User: The target is a DUF2487 family protein from Bacillaceae, possibly just one domain of it. I'm starting from a 91-residue minibinder.

Target: MKWTAYDVSMYEKEKQYIDTAVLPLLPLTFSERAKLAAADGEFMQLVTNEIERQLKGRLFLFPSFPYFASETLDVCVERLNCWTTELKEAGMRHVFYVTTDQKWKEKESMLTGVLFFLPSIPFEHMDDSYKQQIVYEQTTKLLNAFISHWV

Starting binder: GVEELRRRVRAGGSLPEISAGAAEVAQSDDPDELRRLADVLREIFERAKGHPMELYYSKNIFLQILVTVKPENHAILKDVIDELIEEIRKQ

The two are predicted to dock like this:
């Protein structure tokens, strides 16, 4: 499921099945790293969309959690934990974060959901078949990691 | 075990509870118990037909079993699960 009016109306009827929330953590900056941050966001979107497609019936993919690179990490953790509280109160047993940004590892023990990493990959220098292979491999890896947390 | 799981499926038990039971049976070392699990997975699919959310949830049960089953027993369940996932796509 995704955050659409149609899927939300289905969610209200099917709450007993939808117990897993996914929050992509979207880095934002207007520095010289802006293009790389945007590319990381696009890569996360490709992977998380495919995971939602495969895990329909149990998984809810939420809009990305945006944060500026200039925000302090402790402020980001506090905001993210507030979002996680809302999702858990709504009935989500599992809240999964997906990020390309390794700085989150420094505060992983302070997070109330589960943190998963994707690589930051410079796609602009790759041909389309190689891009598709990387997305497939990372999707498969992340999919299996999510399923393992359902036990 | 697998017979308790089958009884729960036939009694109309919830798919979340069935998922937990199926994952537990999937860790068995007994190939015959795993073949009976494969039959129970077919029963889960047949029960879910005509119910889109139950079909989607059942697919998640089948995927979880493939992650949970011991590597040496993967082949016992893989062909049945692949067939059932394809049947769900056709729905």
């Amino acid at each position: 499921m995704k955050w659409t009016a149609y899927d939300v109306s289905m969610y209200e009827k099917e709450k007993q099945y939808i117990d897993t929330a996914v929050l992509p953590l979207l880095p934002l900056t207007f520095s010289e790293r802006a293009k790389l941050a945007a590319a990381d966001g696009e890569f996360m979107q490709l992977v998380t969309n495919e995971i939602e497609r495969q895990l329909k019936g149990r998984l809810f993919l939420f809009p990305s959690f945006p944060y500026f690179a200039s925000e302090t990490l402790d402020v980001c953790v506090e905001r993210l934990n507030c979002w996680t509280t809302e999702l858990k109160e709504a009935g989500m047993r599992h809240v999964f974060y997906v990020t390309t940004d390794q700085k989150w590892k420094e505060k992983e023990s302070m997070l109330t959901g589960v943190l998963f990493f994707l690589p930051s990959i410079p796609f602009e220098h790759m041909d389309d078949s190689y891009k598709q292979q990387i997305v497939y491999e990372q999707t498969t890896k992340l999919l299996n990691a999510f399923i393992s947390h359902w036990v | 075990g697998v017979e308790e799981l089958r009884r729960r499926v036939r009694a109309g038990g919830s798919l979340p509870e069935i998922s937990a039971g199926a994952a537990e049976v999937a860790q068995s070392d007994d190939p015959d118990e795993l073949r009976r699990l494969a039959d129970v997975l077919r029963e889960i699919f047949e029960r879910a037909k005509g119910h889109p959310m139950e079909l989607y949830y059942s697919k998640n049960i089948f995927l979880q079993i493939l992650v949970t089953v011991k590597p040496e027993n993967h082949a016992i369940l893989k062909d049945v699960i692949d067939e059932l996932i394809e049947e769900i796509r056709k729905q």

What does the site look like?

Model: It combines the target's helical residues around Tyr17, its loop from Leu55 to Arg58, and a hydrophobic patch at Ile147 and Trp150. The binder meets it with helix 4 and part of helix 2. All structures and binding effects here are computed, not measured.

User: Suppose someone swapped in Tyr57 to Leu and Leu63 to Met on the binder. Would that be an upgrade?

Model: No, a large predicted downgrade. The binder's Tyr57 lies against target Tyr17 and Arg58, while Leu63 only grazes the target. The mutant has no reliable placement. Losing the aromatic ring is a plausible cause, though the substitutions aren't separated. The starting design remains the baseline.

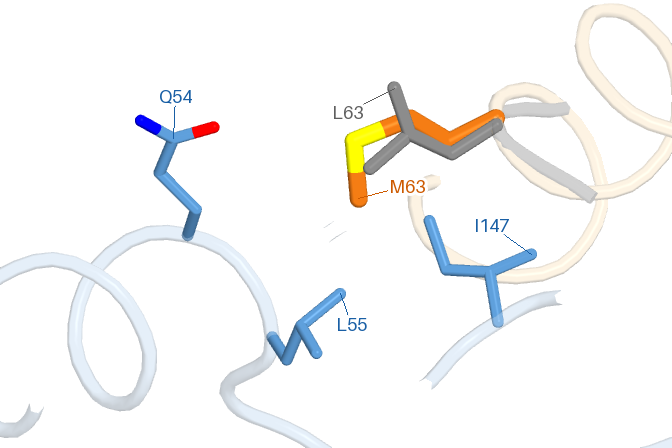
Leu63 to Met overlaid on the baseline pose near target Leu55 and Ile147, with the old side chain gray, the new orange and target residues blue. Here and below, any dashes link polar atoms that lie close in one sampled model; the text goes by what most predictions agree on, which may be fewer bonds.

User: Can Met53 to Ile with Thr68 to Arg be regarded as beneficial for engaging the target?

Model: No, it is predicted to be very detrimental. The binder's Met53 nestles among target Met1, Glu14, Tyr17, Ile18 and Gly57, whereas Thr68 just brushes target Val151. No convincing complex forms, perhaps because branched Ile fits poorly where flexible Met sits.

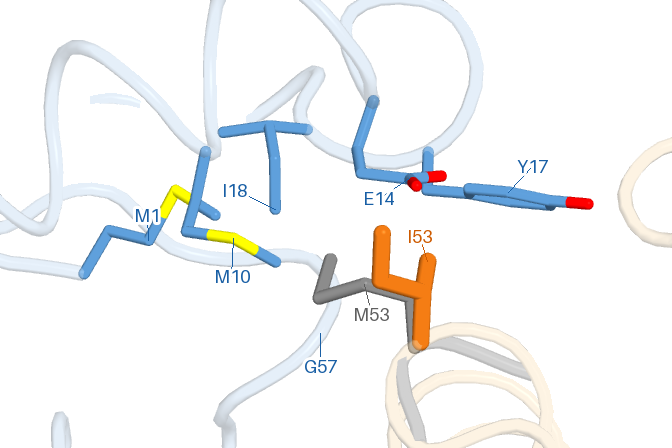
Met53 to Ile overlaid on the baseline pose, with target Glu14, Tyr17 and Ile18.

User: Is Ser14 to Pro with Met53 to Gln harmful or helpful?

Model: Helpful, the predictions say, so this becomes the baseline. The binder's Gln53 gives up target Met1 and Ile18, keeps Glu14, Tyr17 and Gly57, and hydrogen bonds to the Gly57 backbone. Pro14 has no lasting target contact but may stiffen its binder loop. Either could account for the gain.

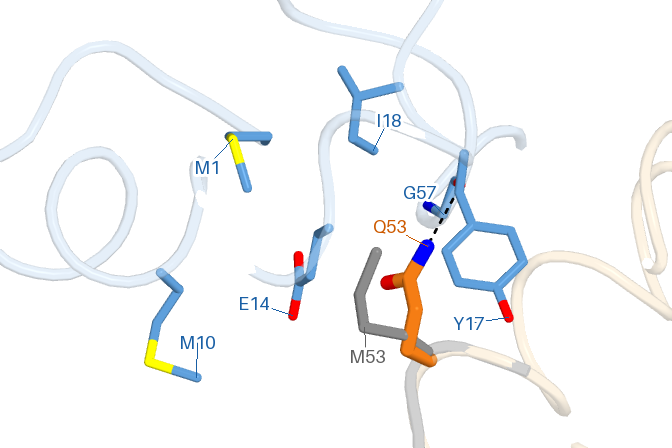
Met53 to Gln, with target Glu14, Tyr17 and Gly57.

User: Is Tyr57 to Ile with Asn60 to Ser harmful or helpful to the complex?

Model: Very harmful, as modelled, leaving the binding position uncertain. Besides removing the ring, it replaces the binder's Asn60 on helix 4, which touches target Trp150 and hydrogen bonds to the backbone of target Leu55 and Lys56.

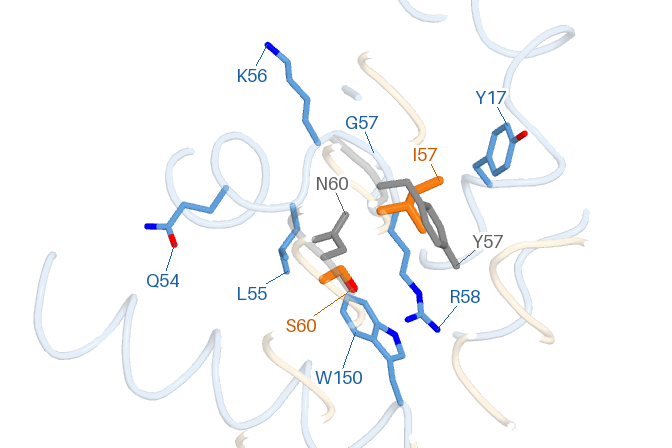
Asn60 to Ser and Tyr57 to Ile, with target Tyr17, Leu55, Arg58 and Trp150.

User: Is the mutant with Leu15 to His and Tyr57 to Glu worth pursuing?

Model: No, it is predicted to bind far worse, with no dependable pose. Both original residues rest against target Tyr17, so polar replacements probably strip away its hydrophobic cover. Glu could in principle pair with target Arg58, but there is no sign of a rescue.

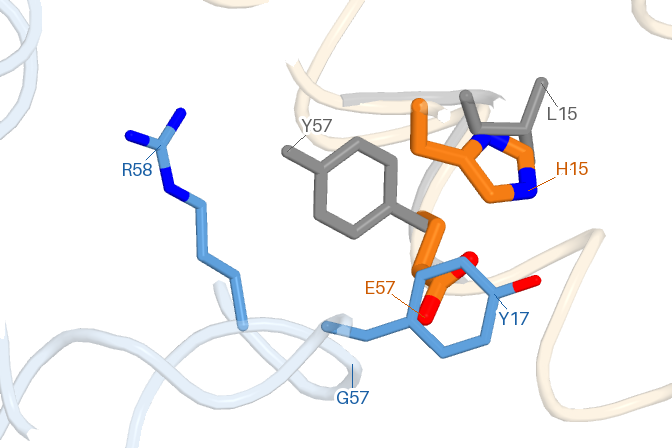
Tyr57 to Glu and Leu15 to His overlaid on the baseline pose, with target Tyr17 and Arg58.

User: Is binding preserved with Ile18 to Leu, Asn60 to Ala and His74 to Gln?

Model: Preserved and improved in the prediction, and all three enter the baseline. The binder's Ala60 keeps only the contact with target Trp150, so Asn's hydrogen bonds appear dispensable. Binder positions 18 and 74 stay off the interface, and the contacts don't explain the gain.

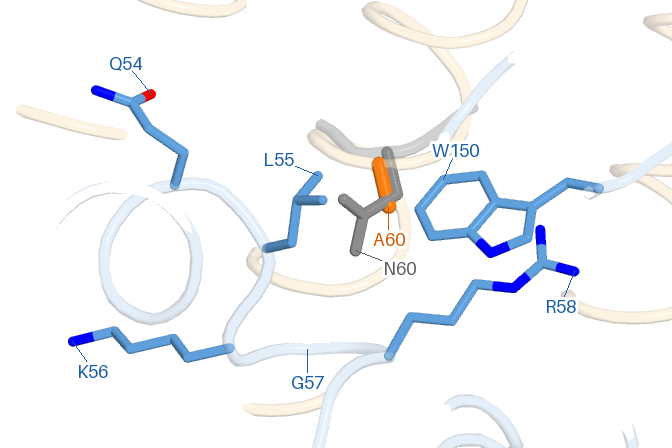
Asn60 to Ala, with target Leu55, Lys56 and Trp150.

User: Would swapping in Pro16 to Tyr and Val67 to Ile be an upgrade?

Model: No, a steep computed downgrade, without a trustworthy pose. The binder's Pro16, on helix 2, sits against target Tyr17, and Val67 meets target Asn144, Ile147 and Ser148. Larger side chains may crowd either spot.

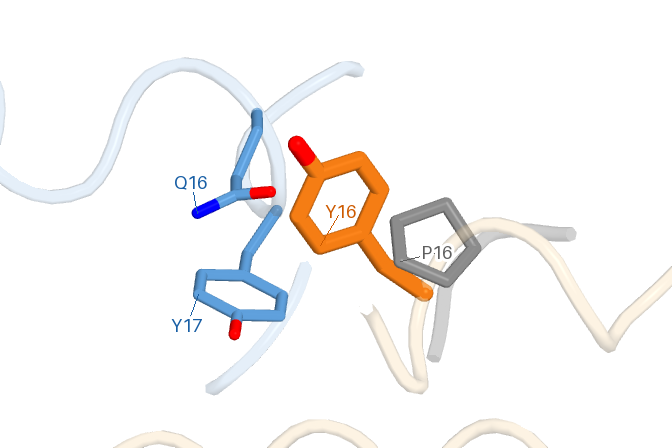
Pro16 to Tyr overlaid on the baseline pose, with target Gln16 and Tyr17.

User: Can Leu15 to Met, Tyr56 to Leu and Tyr57 to Val be considered beneficial?

Model: No, they are expected to be highly detrimental, and the mutant finds no clear placement. The binder's Tyr56 lies along target Lys56, while Leu15 and Tyr57 flank target Tyr17. The replacements are all hydrophobic, which suggests that shape matters too.

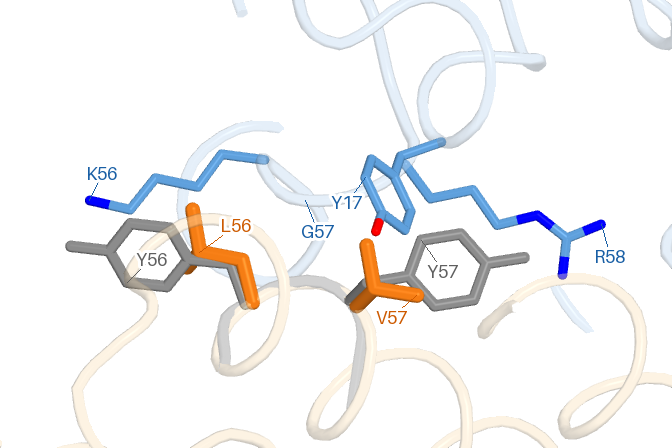
Tyr57 to Val and Tyr56 to Leu overlaid on the baseline pose, with target Tyr17, Lys56 and Arg58.

User: Is Leu18 to Ile with Ala60 to Thr harmful or helpful?

Model: Helpful, going by the predictions, and both join the baseline. The binder's Thr60 reaches target Leu55 and Arg58 as well as Trp150, although Val67 loses target Asn144. Since the restored Ile18 has no regular target contact, a snugger fit by Thr is the likelier explanation.

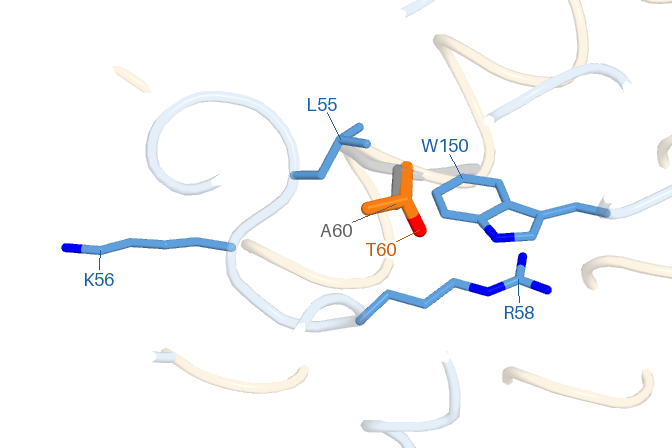
Ala60 to Thr, with target Leu55, Arg58 and Trp150.

User: Does Pro16 to Leu with Gln53 to Leu harm or help the complex?

Model: It harms it badly in the modelling, and the pose becomes unreliable. Both binder positions border target Tyr17, and Leu cannot make Gln53's hydrogen bond to the target Gly57 backbone.

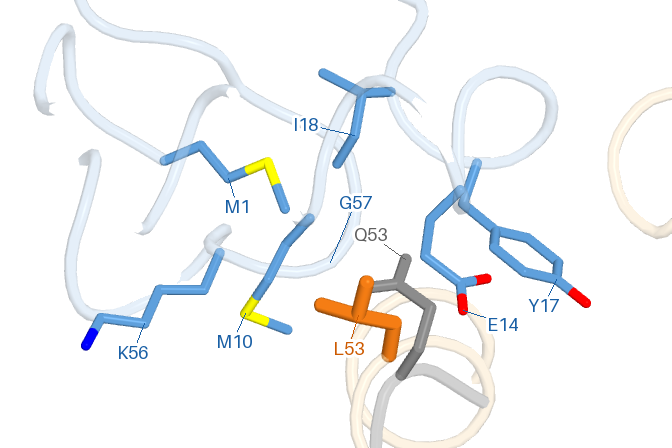
Gln53 to Leu, with target Glu14, Tyr17 and Gly57.

User: Is Gln27 to Phe with Leu63 to Val worth pursuing?

Model: No, predicted binding is much worse. Binder position 27 remains off the interface, Val63 only skims target Leu55, Leu143 and Ile147, and Val67 regains target Asn144. These small shifts don't explain the drop.

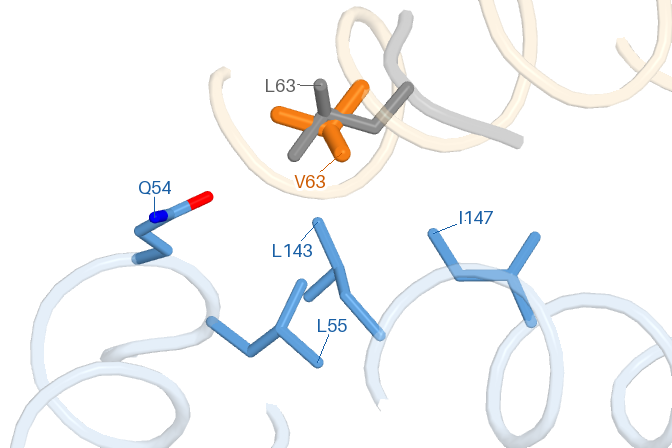
Leu63 to Val, with target Leu55, Leu143 and Ile147.

User: Is binding preserved with Thr60 to Ile and Val67 to Trp?

Model: No, it is predicted to be reduced. The binder's Ile60 adds target Gly57, Trp67 adds target Val151, Leu63 settles against target Ile147, and Lys59 hydrogen bonds to the target Gln54 backbone. However, the binder's Gln64 loses target Ile147 and Trp150, so the extra bulk may displace a useful contact.

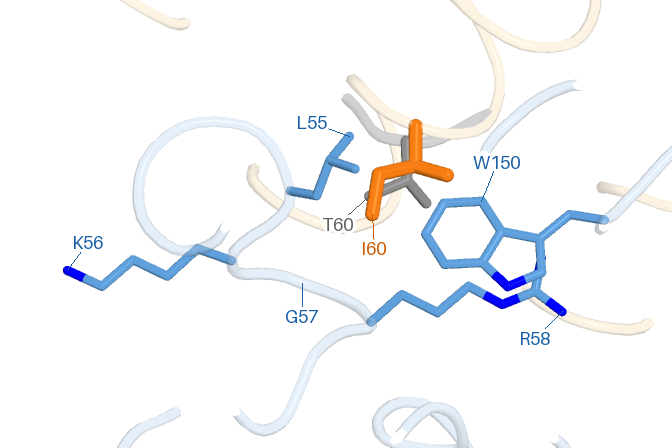
Thr60 to Ile, with target Leu55, Gly57, Arg58 and Trp150.

User: Suppose Pro16 to Ala accompanies Gln53 to Leu. Is that an upgrade?

Model: No, a major predicted downgrade, again with no settled pose. A small residue beside target Tyr17 doesn't rescue the binder's Leu53. Either Leu is a poor fit, or Pro's ring is needed, or both.

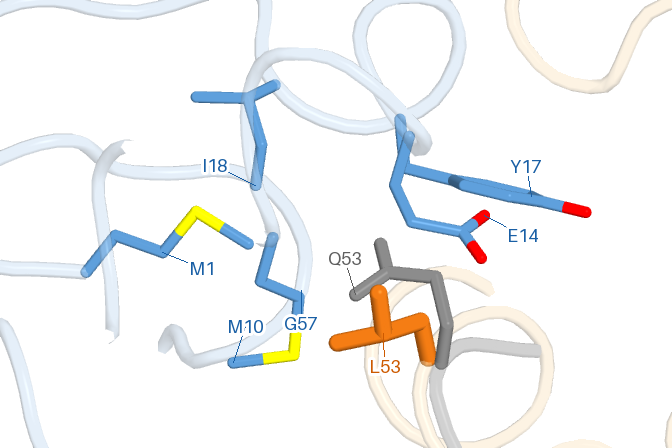
Gln53 to Leu, with target Tyr17, Ile18 and Gly57.

User: Can Tyr57 to Leu with Lys59 to Asn be called beneficial?

Model: No, it is computed to be severely detrimental, with no credible pose. The binder's Lys59 only brushes target Gln54, so suspicion falls on losing the Tyr57 ring from target Tyr17 and Arg58.

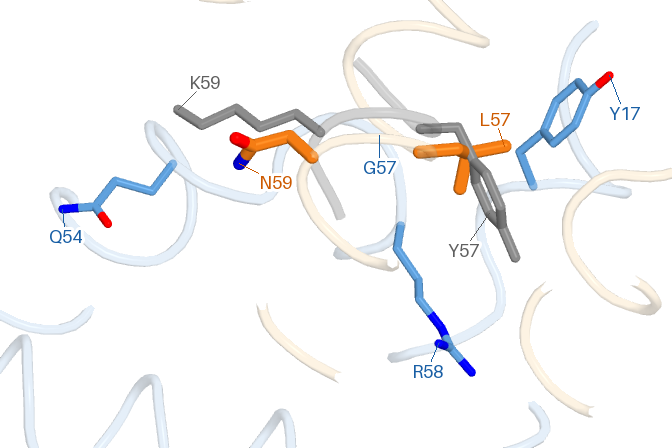
Tyr57 to Leu and Lys59 to Asn, with target Tyr17, Gln54 and Arg58.

User: Is Gln53 to Met with Tyr56 to Trp harmful or helpful?

Model: Helpful, by prediction, making this the baseline. The binder's Met53 trades the hydrogen bond for renewed contact with target Met1 and Ile18. Trp56 keeps target Lys56 and extends to target Met10, plausibly burying more hydrophobic surface. Met and Gln each arrive in an improved pair, so neither is shown to be superior.

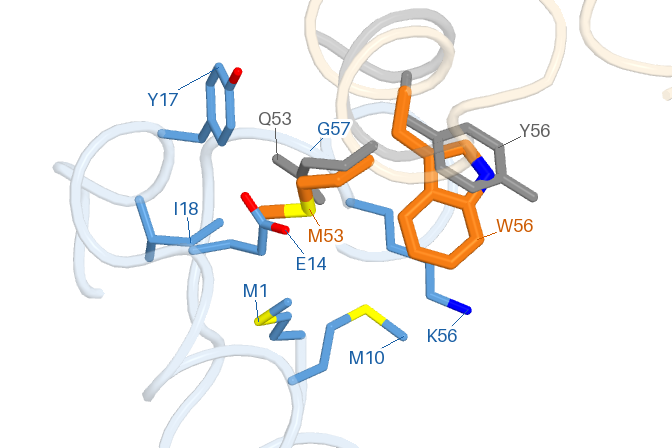
Gln53 to Met and Tyr56 to Trp, with target Met1, Met10, Ile18 and Lys56.

User: Is Pro16 to Val with Gln64 to Met harmful or helpful to the complex?

Model: Harmful, as predicted. The binder's Val16 still touches target Tyr17. Met64 keeps target Ile147 and Val151, but loses Gln's contact with Trp150 and its hydrogen bond to Arg58, which may explain the decline.

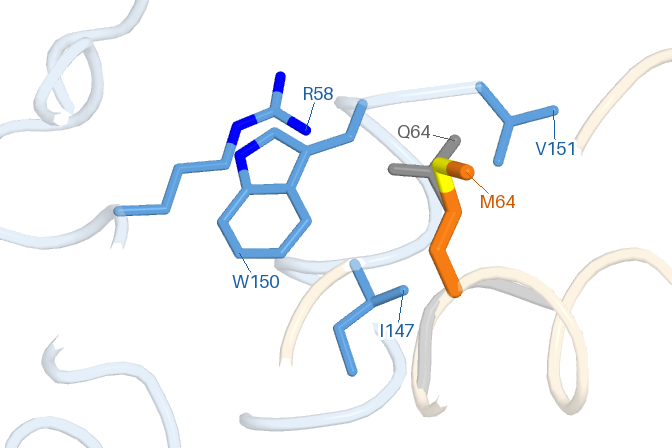
Gln64 to Met, with target Arg58, Ile147, Trp150 and Val151.

User: Is Pro16 to Gln with Thr60 to Gln worth pursuing?

Model: No, it is expected to bind far worse and has no well-defined pose. Gln may be too long for Thr60's space among target Leu55, Arg58 and Trp150, and the proline against target Tyr17 is gone too.

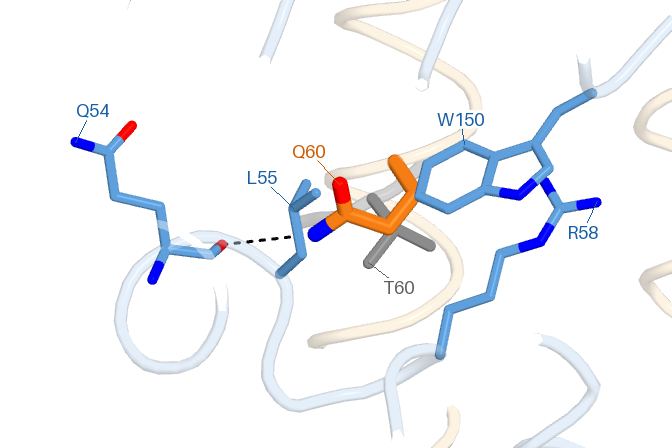
Thr60 to Gln, with target Leu55, Arg58 and Trp150.

User: Is binding preserved with Ser19 to Asn, Thr60 to Arg and Gln64 to Leu?

Model: No, predicted binding falls sharply and the placement is doubtful. All three original residues lie near target Arg58, Ser19 only marginally. The binder's Arg60 could crowd and repel it, and Leu64 cannot supply Gln's hydrogen bond.

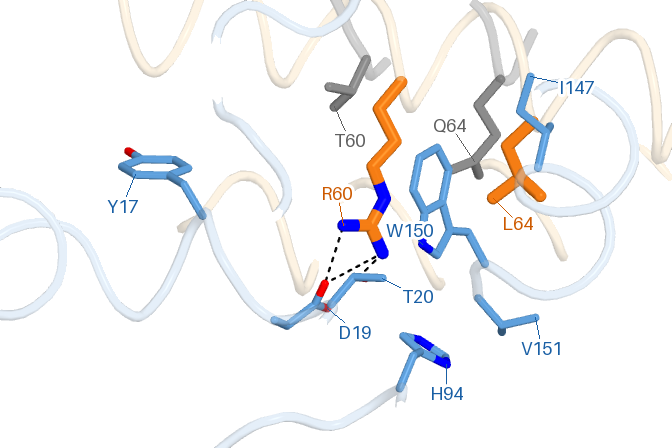
Thr60 to Arg and Gln64 to Leu, with target Tyr17, Ile147 and Trp150.

User: Which design comes out best?

Model: The baseline that introduces Trp56, which has a confidently modelled interface and is predicted to bind far better than the start. Its net substitutions are Ser14 to Pro, Tyr56 to Trp, Asn60 to Thr and His74 to Gln.

Final binder: GVEELRRRVRAGGPLPEISAGAAEVAQSDDPDELRRLADVLREIFERAKGHPMELWYSKTIFLQILVTVKPENQAILKDVIDELIEEIRKQ

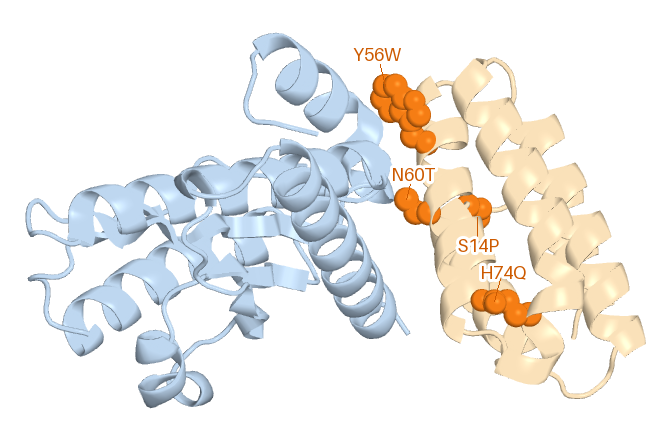
The final complex, with the target pale blue, the binder pale orange and side chains differing from the start as orange spheres.

User: What does this target want from a binder?

Model: The predictions favor surrounding target Tyr17 with the binder's Leu15, Pro16 and aromatic Tyr57, plus a hydrogen bond from Glu54. Binder position 53 suits a flexible, Met- or Gln-shaped side chain, and position 56 a large aromatic reaching target Met10 and Lys56. Toward target Trp150 and Ile147, they favor compact Thr60 and Val67, with Gln64 hydrogen bonding to target Arg58.

They argue against replacing the binder's Pro16 or Tyr57, and against Leu or Ile at 53, long side chains at 60, hydrophobic replacements at 64 and extra bulk at 67. Because every mutant combines substitutions, these preferences are inferences.